# A minibinder against Protein S100-A9-like

Our target was Protein S100-A9-like.

Target sequence: MKTLMEQGLECVVNIFHQYCFGKHPDDYLQPEEFKKMLKEQAQPFLRDTTPDGVSQDAYIDQLFKKADRDHNGKLKFTEVIVVVAGALIDAHNRSHGHEHGHGHGHSHDDGHGHGHSH

Starting binder sequence: QLSPSIRRRIINVIEWQFRLLDAYVARNPGSELSRRIAREVRRHRRLLDRKRDDDEALLAIFDSLNPLVIEAQQAQ

Predicted starting complex, target first:
């Protein structure tokens, strides 16, 4: 029997896997699969976090490069989880309906904070 | 030919899709969308039972169920 939290985790894992079912199903996201996943599944995150003057496509390419720690041109699940964490933080911020009330030391900076966890 | 590990992951996603669609049908008895979903789930369950070792069929089942999952989500 799965709790609600386990159902959410299962959903994230299964979403990752289904986007790996491209031309050559495996356990990695190619750049085009990653882009498709974010555009179809995380549009509010993209809308909220894409910098001014940067297209969504360019922003997604930046996210991909940042996540690809092995520099092998594809993302395994553990690399994708960094992006999912950003989407989760954005969802939390959106749930407040106004400026983030938990953080300290991020609304005062140059605009693109490297996160505090709070 | 997919590795057994990847084949298992595809089957896991399909079974997850079945669970989502069954839940929608249980919550929405009698709707036209629910009747269509129940029919498609039944058909694809039988197909999965016959084709568990057929990689192309597995991906086709996933591709057929995915739009139904989206449609059920949008109707909620």
């Amino acid at each position: 029997m799965k709790t609600l939290m386990e159902q959410g985790l299962e959903c994230v894992v299964n979403i990752f896997h289904q986007y790996c079912f491209g031309k050559h199903p495996d356990d990695y996201l190619q750049p085009e699969e990653f882009k498709k996943m974010l555009k179809e599944q995380a549009q509010p995150f993209l809308r909220d976090t894409t910098p001014d003057g940067v297209s969504q496509d360019a922003y997604i390419d930046q996210l991909f490069k940042k996540a690809d720690r092995d520099h092998n041109g594809k993302l395994k699940f553990t690399e994708v989880i960094v992006v999912v964490a950003g989407a989760l933080i954005d969802a939390h911020n959106r749930s407040h309906g106004h400026e983030h009330g938990h953080g300290h030391g991020h609304s005062h900076d140059d605009g693109h904070g490297h996160g505090h966890s709070h | 030919q997919l590795s057994p590990s990847i084949r298992r992951r595809i089957i896991n996603v399909i079974e997850w899709q079945f669970r989502l669609l069954d839940a929608y049908v249980a919550r929405n008895p009698g709707s036209e969308l629910s009747r269509r979903i129940a029919r498609e789930v039944r058909r694809h369950r039988r197909l999965l039972d016959r084709k568990r070792d057929d990689d192309e069929a597995l991906l086709a089942i996933f591709d057929s169920l995915n739009p139904l999952v989206i449609e059920a989500q949008q109707a909620q």

Every structure and every change in binding here came from computation, with nothing measured.

## The first helix and the target's loop

We began with phenylalanine in place of the binder's Trp16 and asparagine in place of its Gln17. This variant was predicted to bind worse than the start, which remained the current lead. Trp16 had rested against the target's Glu10, Cys11, Asn14 and Ile15, while Gln17 had no steady partner. The variant could not be placed reliably on the target, leaving no new contacts to explain the result.

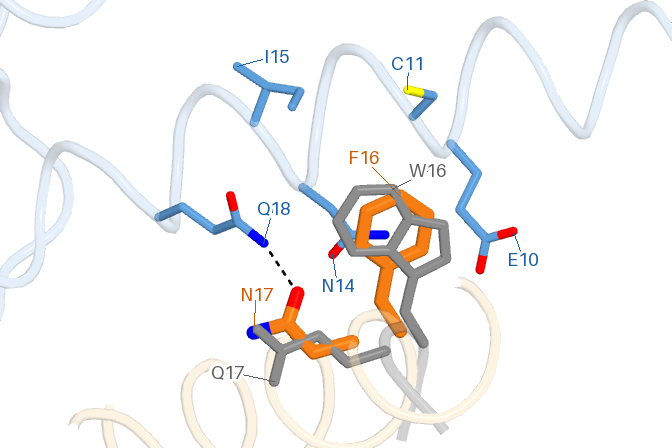
Phenylalanine in place of Trp16 and asparagine in place of Gln17, with old side chains gray, new ones orange, and target Glu10, Cys11, Asn14, Ile15 and Gln18 blue. Each close-up shows one of several predicted models, with close polar atoms joined by dashes; some don't hold up in repeat predictions, and the text doesn't count them.

Next came arginine in place of Ile10, glycine in place of His44 and alanine in place of Val69. Binding was expected to strengthen, and all three were carried forward. Ile10 had leaned on target Phe21, whereas arginine reached target Pro25 and hydrogen-bonded to the backbone of target Gly22. Exposed loop backbone suits a long hydrogen-bond donor, though arginine's share was not isolated. Gly44 made no steady contact, and Ala69 grazed target Gln18, to which binder Gln17 now hydrogen-bonded.

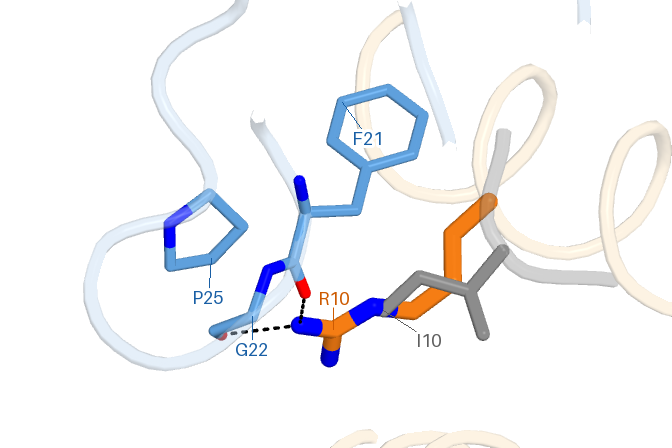
Arginine in place of Ile10, beside target Phe21, Gly22 and Pro25.

Valine in place of Arg10, with histidine in place of Phe62, was predicted to be neutral for binding, and neither was kept. Valine exchanged arginine's contacts for packing against target Phe21, and histidine held that ring but let go of target Gln18. New contacts from binder Ile6 and Leu59 to the target's loop may have offset the losses.

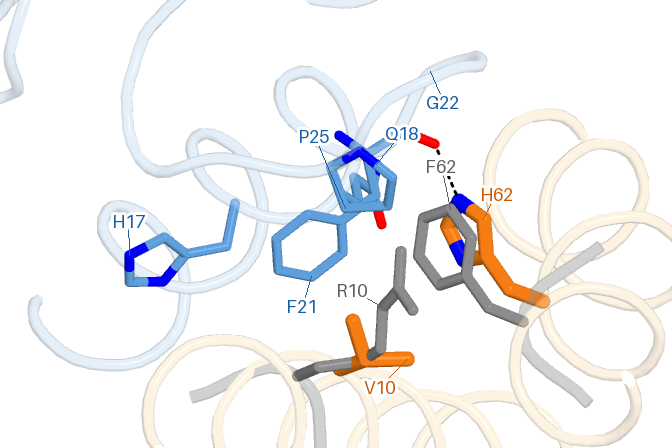
Histidine in place of Phe62 and valine in place of Arg10, near target Gln18, Phe21, Gly22 and Pro25.

With phenylalanine in place of Leu2 and tyrosine in place of Phe62, modelled recognition was poorer than in the current lead. Position 2 still lay against target Pro25, and tyrosine added a hydrogen bond to the backbone of target Gln18. But binder Trp16 lost that glutamine, and binder Arg19 lost its salt bridge to target Glu10, perhaps outweighing the new bond.

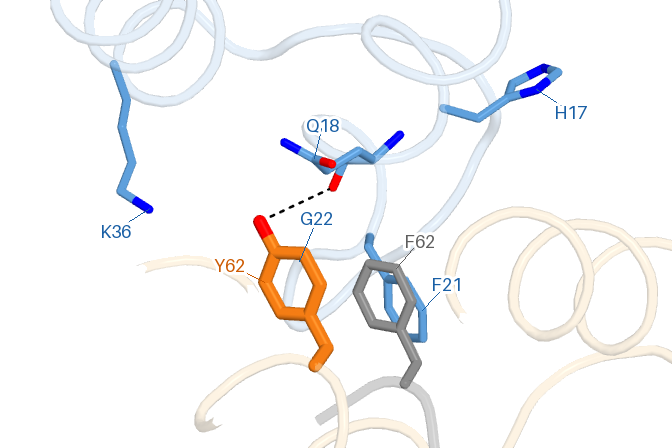
Tyrosine in place of Phe62, near target His17, Gln18 and Phe21.

## The edge by the target's Glu40

Histidine in place of Asn28 and lysine in place of Gln74 raised predicted affinity, and both joined the current lead. Position 28, in a binder loop, had no steady target contact either way. Lys74 lay against target Glu40, as glutamine had. A positive charge beside that acid plausibly helped, but no salt bridge appeared in this model, so the contacts left the gain unexplained.

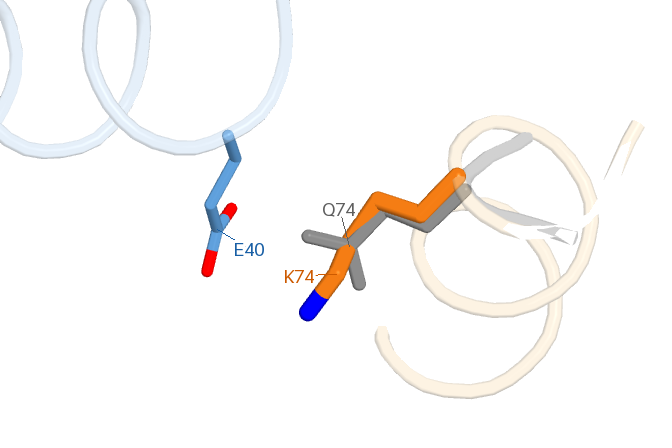
Lysine in place of Gln74, beside target Glu40.

For leucine in place of Gln17, asparagine in place of Ile70 and methionine in place of Lys74, computed affinity was severely compromised. No dependable bound arrangement emerged. The edits removed a hydrogen-bond partner for target Gln18, a hydrophobic contact with target Tyr19 and the charge beside target Glu40, and any of these could have mattered.

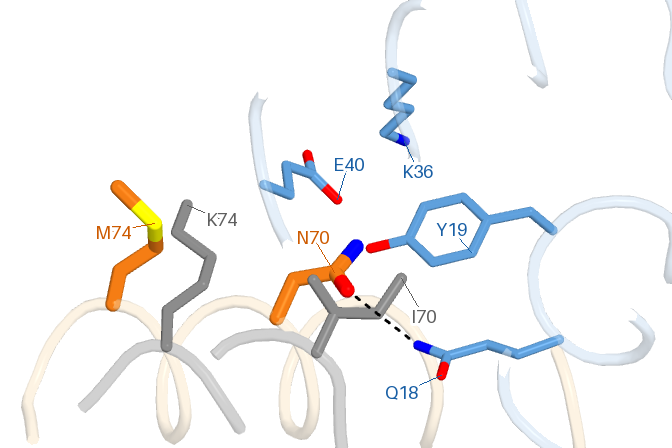
Asparagine in place of Ile70 and methionine in place of Lys74, near target Gln18, Tyr19 and Glu40.

## Along the face of the first helix

The variant with glycine in place of Gln1 and phenylalanine in place of Trp16 was predicted to bind worse than the current lead. Position 1 had no steady partner before or after. The smaller ring kept the target's Cys11 and Asn14 and gained its Ile15, but gave up its Glu10 and Gln18. Polar losses may also have counted: binder Arg19's salt bridge to target Glu10, and binder Asn66's hydrogen bond to the backbone of target Gln18.

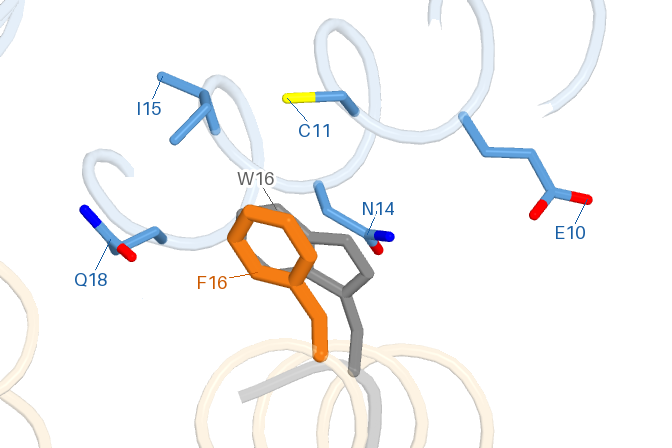
Phenylalanine in place of Trp16, among target Glu10, Cys11, Asn14, Ile15 and Gln18.

Phenylalanine in place of Trp16 and asparagine in place of Gln17 then came up again. This time binding was expected to be on par with the current lead, which stayed as it was. Both new residues engaged target Gln18, as did fresh packing from binder Val13, Asn66 and Ile70, perhaps balancing losses at the target's Glu10, Gly22 and Pro25. So the same pair of edits fared differently once the surrounding binder had changed.

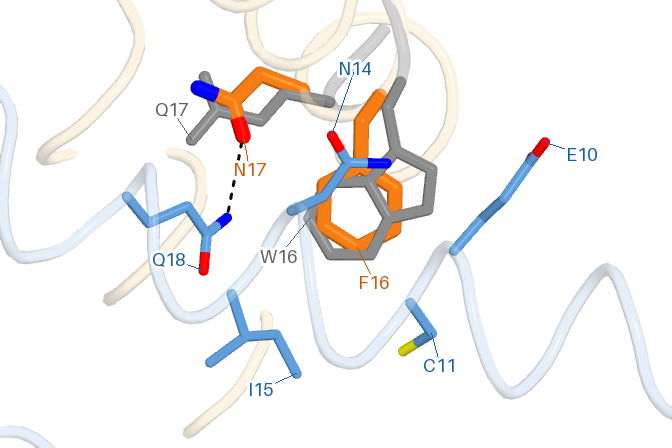
Phenylalanine in place of Trp16 and asparagine in place of Gln17, near target Cys11, Asn14, Ile15 and Gln18.

Valine in place of Ile6, asparagine in place of Arg10 and histidine in place of Trp16 were predicted to be highly detrimental to binding. The variant had no trustworthy position on the target. Shorter side chains may have fallen short of target Pro25, and histidine offered a smaller, more polar ring to the patch around target Cys11.

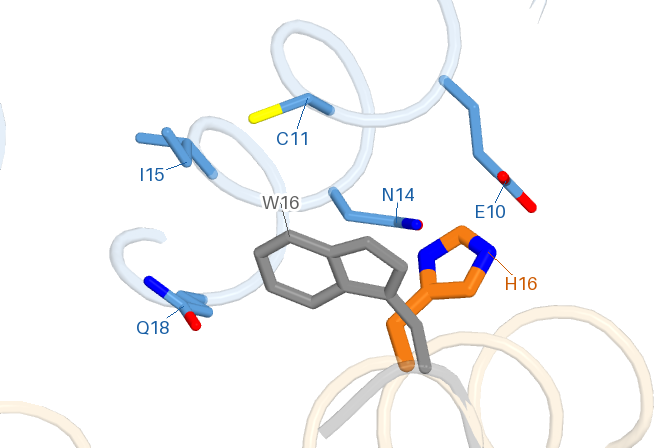
Histidine in place of Trp16, laid onto the earlier design's pose, near target Cys11, Asn14, Ile15 and Gln18.

With lysine in place of Arg9, asparagine in place of Gln17 and glycine in place of Leu21, modelled recognition improved, and this became the current lead. Lysine preserved the salt bridge to target Asp27 and the packing against target His17 and Phe21. Asparagine kept the hydrogen bond to target Gln18, and binder position 21 stayed out of contact. The gain may have come from a closer fit nearby, as binder Ile6 picked up target Asp26 and Asp27, and binder Val13 reached target Gln18.

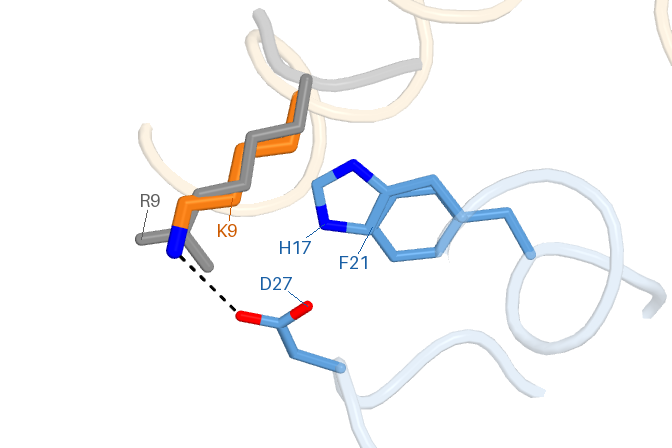
Lysine in place of Arg9, beside target His17, Phe21 and Asp27.

## Around the target's Gln18

Leucine in place of both Ala69 and Ile70 sharply lowered predicted affinity. Ile70 had sat against target Gln18 and Tyr19, whereas Leu70 met target Glu40 and Leu69 found no steady partner. Binder Asn66 also lost target Gln18, and binder Phe62 lost target Phe21. Both positions stayed hydrophobic, which suggests that size and shape mattered to how the third helix was seated.

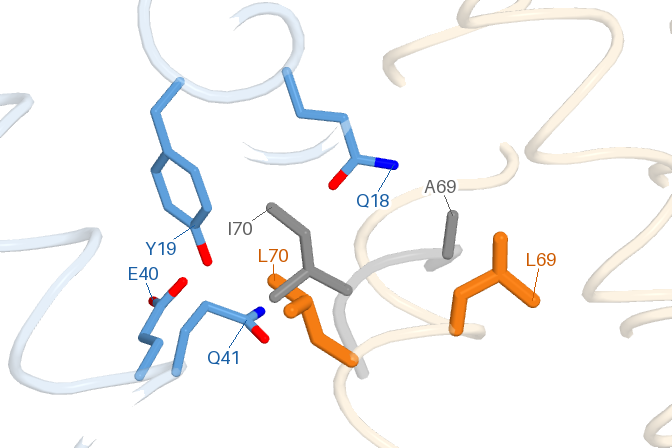
Leucine in place of Ile70 and of Ala69, near target Gln18, Tyr19, Glu40 and Gln41.

For phenylalanine in place of both Trp16 and Asn17, computed affinity was compromised. Phe17 touched target Gln18 but could not replace asparagine's hydrogen bond, and binder positions 16 and 70 lost their packing there. Binder Asn66 still bonded to that glutamine, though no longer to its backbone. The target's amide probably preferred a polar partner at binder position 17.

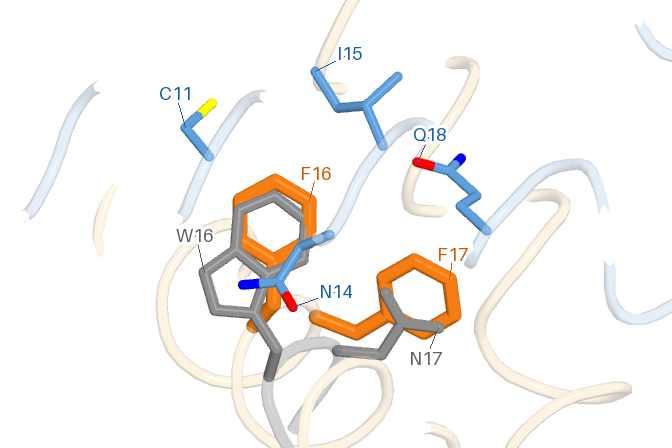
Phenylalanine in place of Trp16 and of Asn17, near target Cys11, Asn14, Ile15 and Gln18.

The variant with aspartate in place of Leu59 and leucine in place of Gln73 was predicted to bind far worse. Leu59 had rested on target Gly22 and Lys23, and aspartate held neither. Gln73 had hydrogen-bonded to target Gln18 and Gln41, while leucine, lacking a polar group, merely lay against the latter. Binder Asn66 and Ile70 also lost packing against target Gln18, so a loosened grip there was a plausible cause.

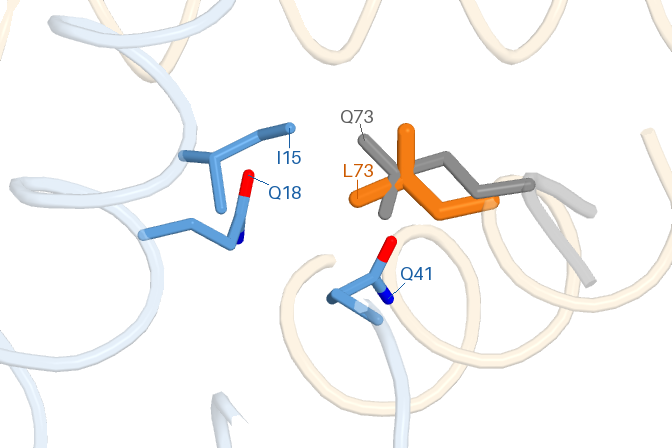
Leucine in place of Gln73, near target Ile15, Gln18 and Gln41.

Phenylalanine in place of Trp16, with isoleucine in place of Leu59, was expected to give stronger binding than the current lead, and both were kept. Phenylalanine covered the same target residues as tryptophan had: Cys11, Asn14, Ile15 and Gln18. Ile59 made no steady contact, and some contacts with target Pro25 and Gln41 disappeared, but binder Lys74 formed a salt bridge with target Glu40. That bridge may have helped, although neither edit could be credited alone.

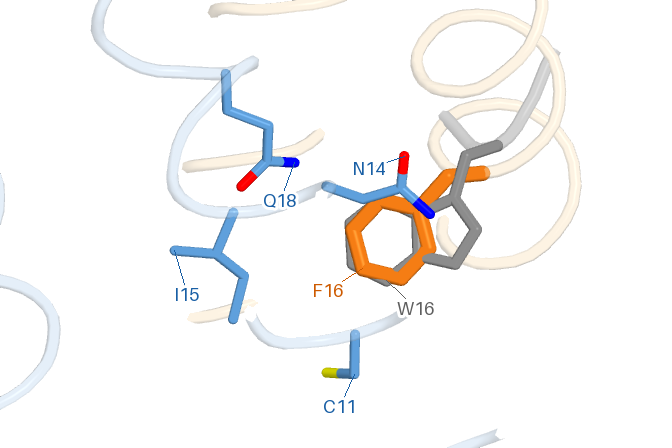
Phenylalanine in place of Trp16, among target Cys11, Asn14, Ile15 and Gln18.

Tryptophan in place of Leu2, leucine in place of Phe16 and alanine in place of Asn17 were predicted to be very damaging to binding. No credible complex emerged. Leu2 had only brushed target Pro25, so the likelier causes were losing the flat ring against the target's helix and the hydrogen bond to its Gln18, though added bulk at position 2 could not be excluded.

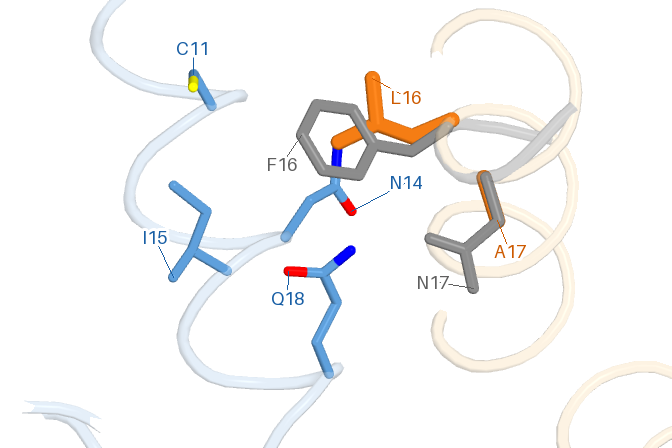
Leucine in place of Phe16 and alanine in place of Asn17, laid onto the earlier design's pose, near target Cys11, Asn14, Ile15 and Gln18.

With tyrosine in place of Asn12, tryptophan in place of Phe16 and histidine in place of Asn66, modelled recognition was far poorer than in the current lead. Tyr12 gained hydrogen bonds to target Lys2 and Glu10, and His66 met target Tyr19 and bonded to target Glu40. Yet binder positions 16, 66 and 70 all lost target Gln18, and binder Phe62 lost target Phe21. New bonds at the edges apparently could not pay for losses at the centre.

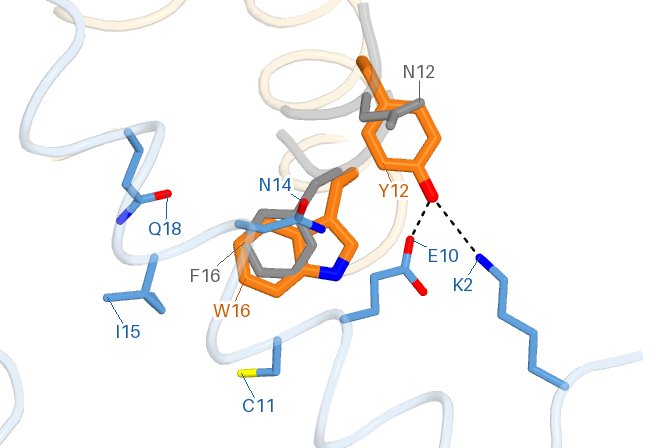
Tryptophan in place of Phe16 and tyrosine in place of Asn12, near target Lys2, Glu10, Asn14 and Gln18.

## Around the target's His17 and Phe21

For arginine in place of Lys9, alanine in place of Phe16 and valine in place of Asn17, computed affinity was badly compromised. The variant's placement was too uncertain to read contacts from. Arginine had paired with target Asp27 in earlier designs, so suspicion fell mainly on removing the ring and the amide that had engaged target Gln18.

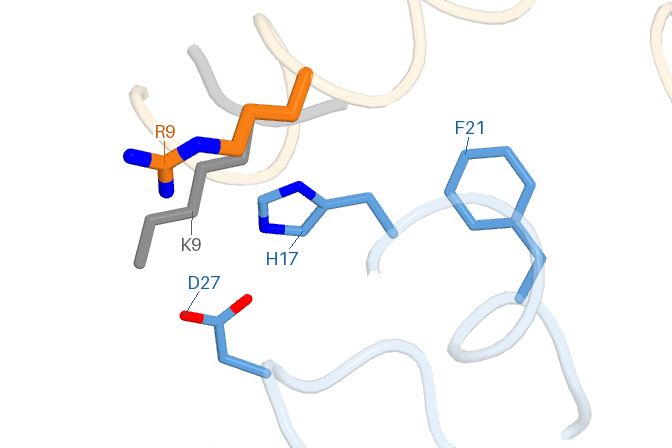
Arginine in place of Lys9, near target His17, Phe21 and Asp27.

The variant with arginine in place of Lys9, proline in place of Glu32 and glycine in place of Asp53 was predicted to bind worse. Arginine reproduced lysine's contacts with target His17, Phe21 and Asp27, and the other two positions had no steady partners. The contacts did not explain this result, though proline and glycine can alter a binder's own fold.

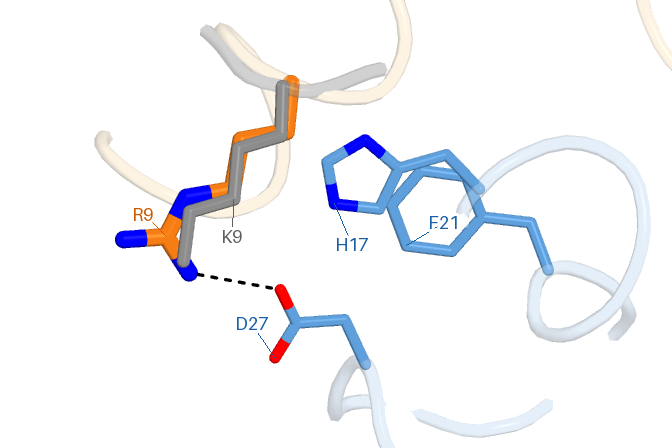
Arginine in place of Lys9, beside target His17, Phe21 and Asp27.

Asparagine in place of Leu2, tyrosine in place of Phe62 and leucine in place of Asp63 were expected to give weaker binding than the current lead. Position 2 lost its faint contact with target Pro25, and Leu63 just skimmed target Gly22. Tyrosine kept the ring's packing and added hydrogen bonds to the backbone of target His17 and Gln18. Stripping water from its hydroxyl may have cost more than those bonds returned, but both Tyr62 variants also changed Leu2, so the cause stayed open.

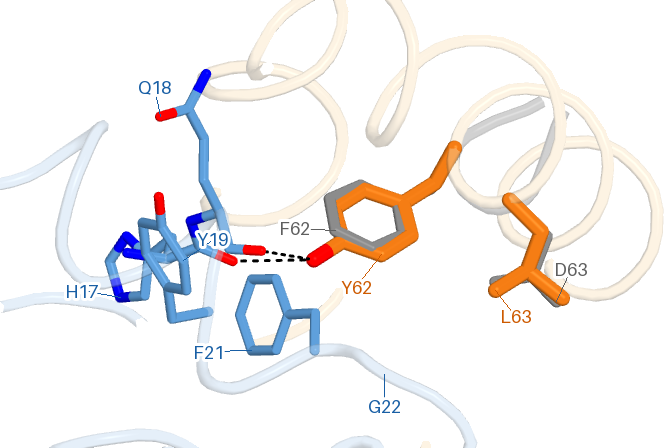
Tyrosine in place of Phe62 and leucine in place of Asp63, near target His17, Gln18, Phe21 and Gly22.

## The whole interface

The best design was the variant that brought in Phe16 and Ile59, and it was predicted to bind far better than the start. It also carried Lys9, Arg10, Asn17, Gly21, His28, Gly44, Ala69 and Lys74 from earlier edits.

Final binder sequence: QLSPSIRRKRINVIEFNFRLGDAYVARHPGSELSRRIAREVRRGRRLLDRKRDDDEALIAIFDSLNPLAIEAQKAQ

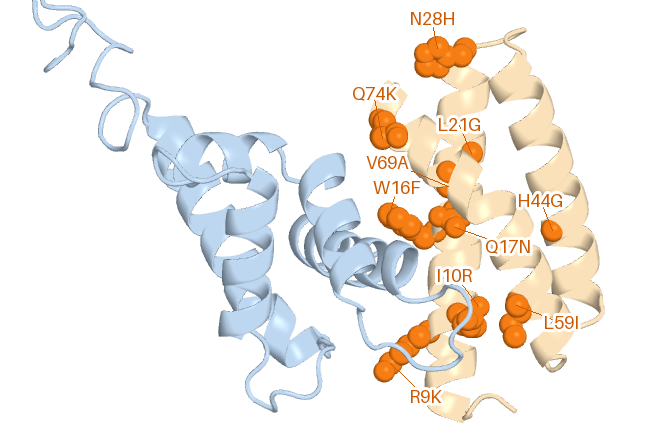
The whole final complex, with the target pale blue, the binder pale orange and side chains that differ from the start as orange spheres.

So what did this target want? Above all, the predictions favored surrounding its Gln18. On the binder, that meant amides at positions 17, 66 and 73 for hydrogen bonds, with Val13, Phe16, Phe62 and Ile70 packed around them. Position 16 suited a large hydrophobic ring, either tryptophan or phenylalanine depending on the rest of the binder. Phenylalanine matched or beat the current lead only in variants where it still reached target Gln18.

At the target's loop, the predictions favored covering its Phe21 with binder Ile6, Lys9, Arg10, Val13 and Phe62. They also favored positive charges at binder positions 9 and 74, facing target Asp27 and Glu40.

They went against variants with a nonpolar residue at binder position 17 or 73, with histidine, leucine or alanine at 16, with tyrosine at 62, or with Asn66 or Ile70 replaced. Those edits always came with others, so each warning is an inference. The broader pattern was that extra hydrogen bonds did not ensure better predicted binding, least of all when the hold on the target's Gln18 and Phe21 was loosened.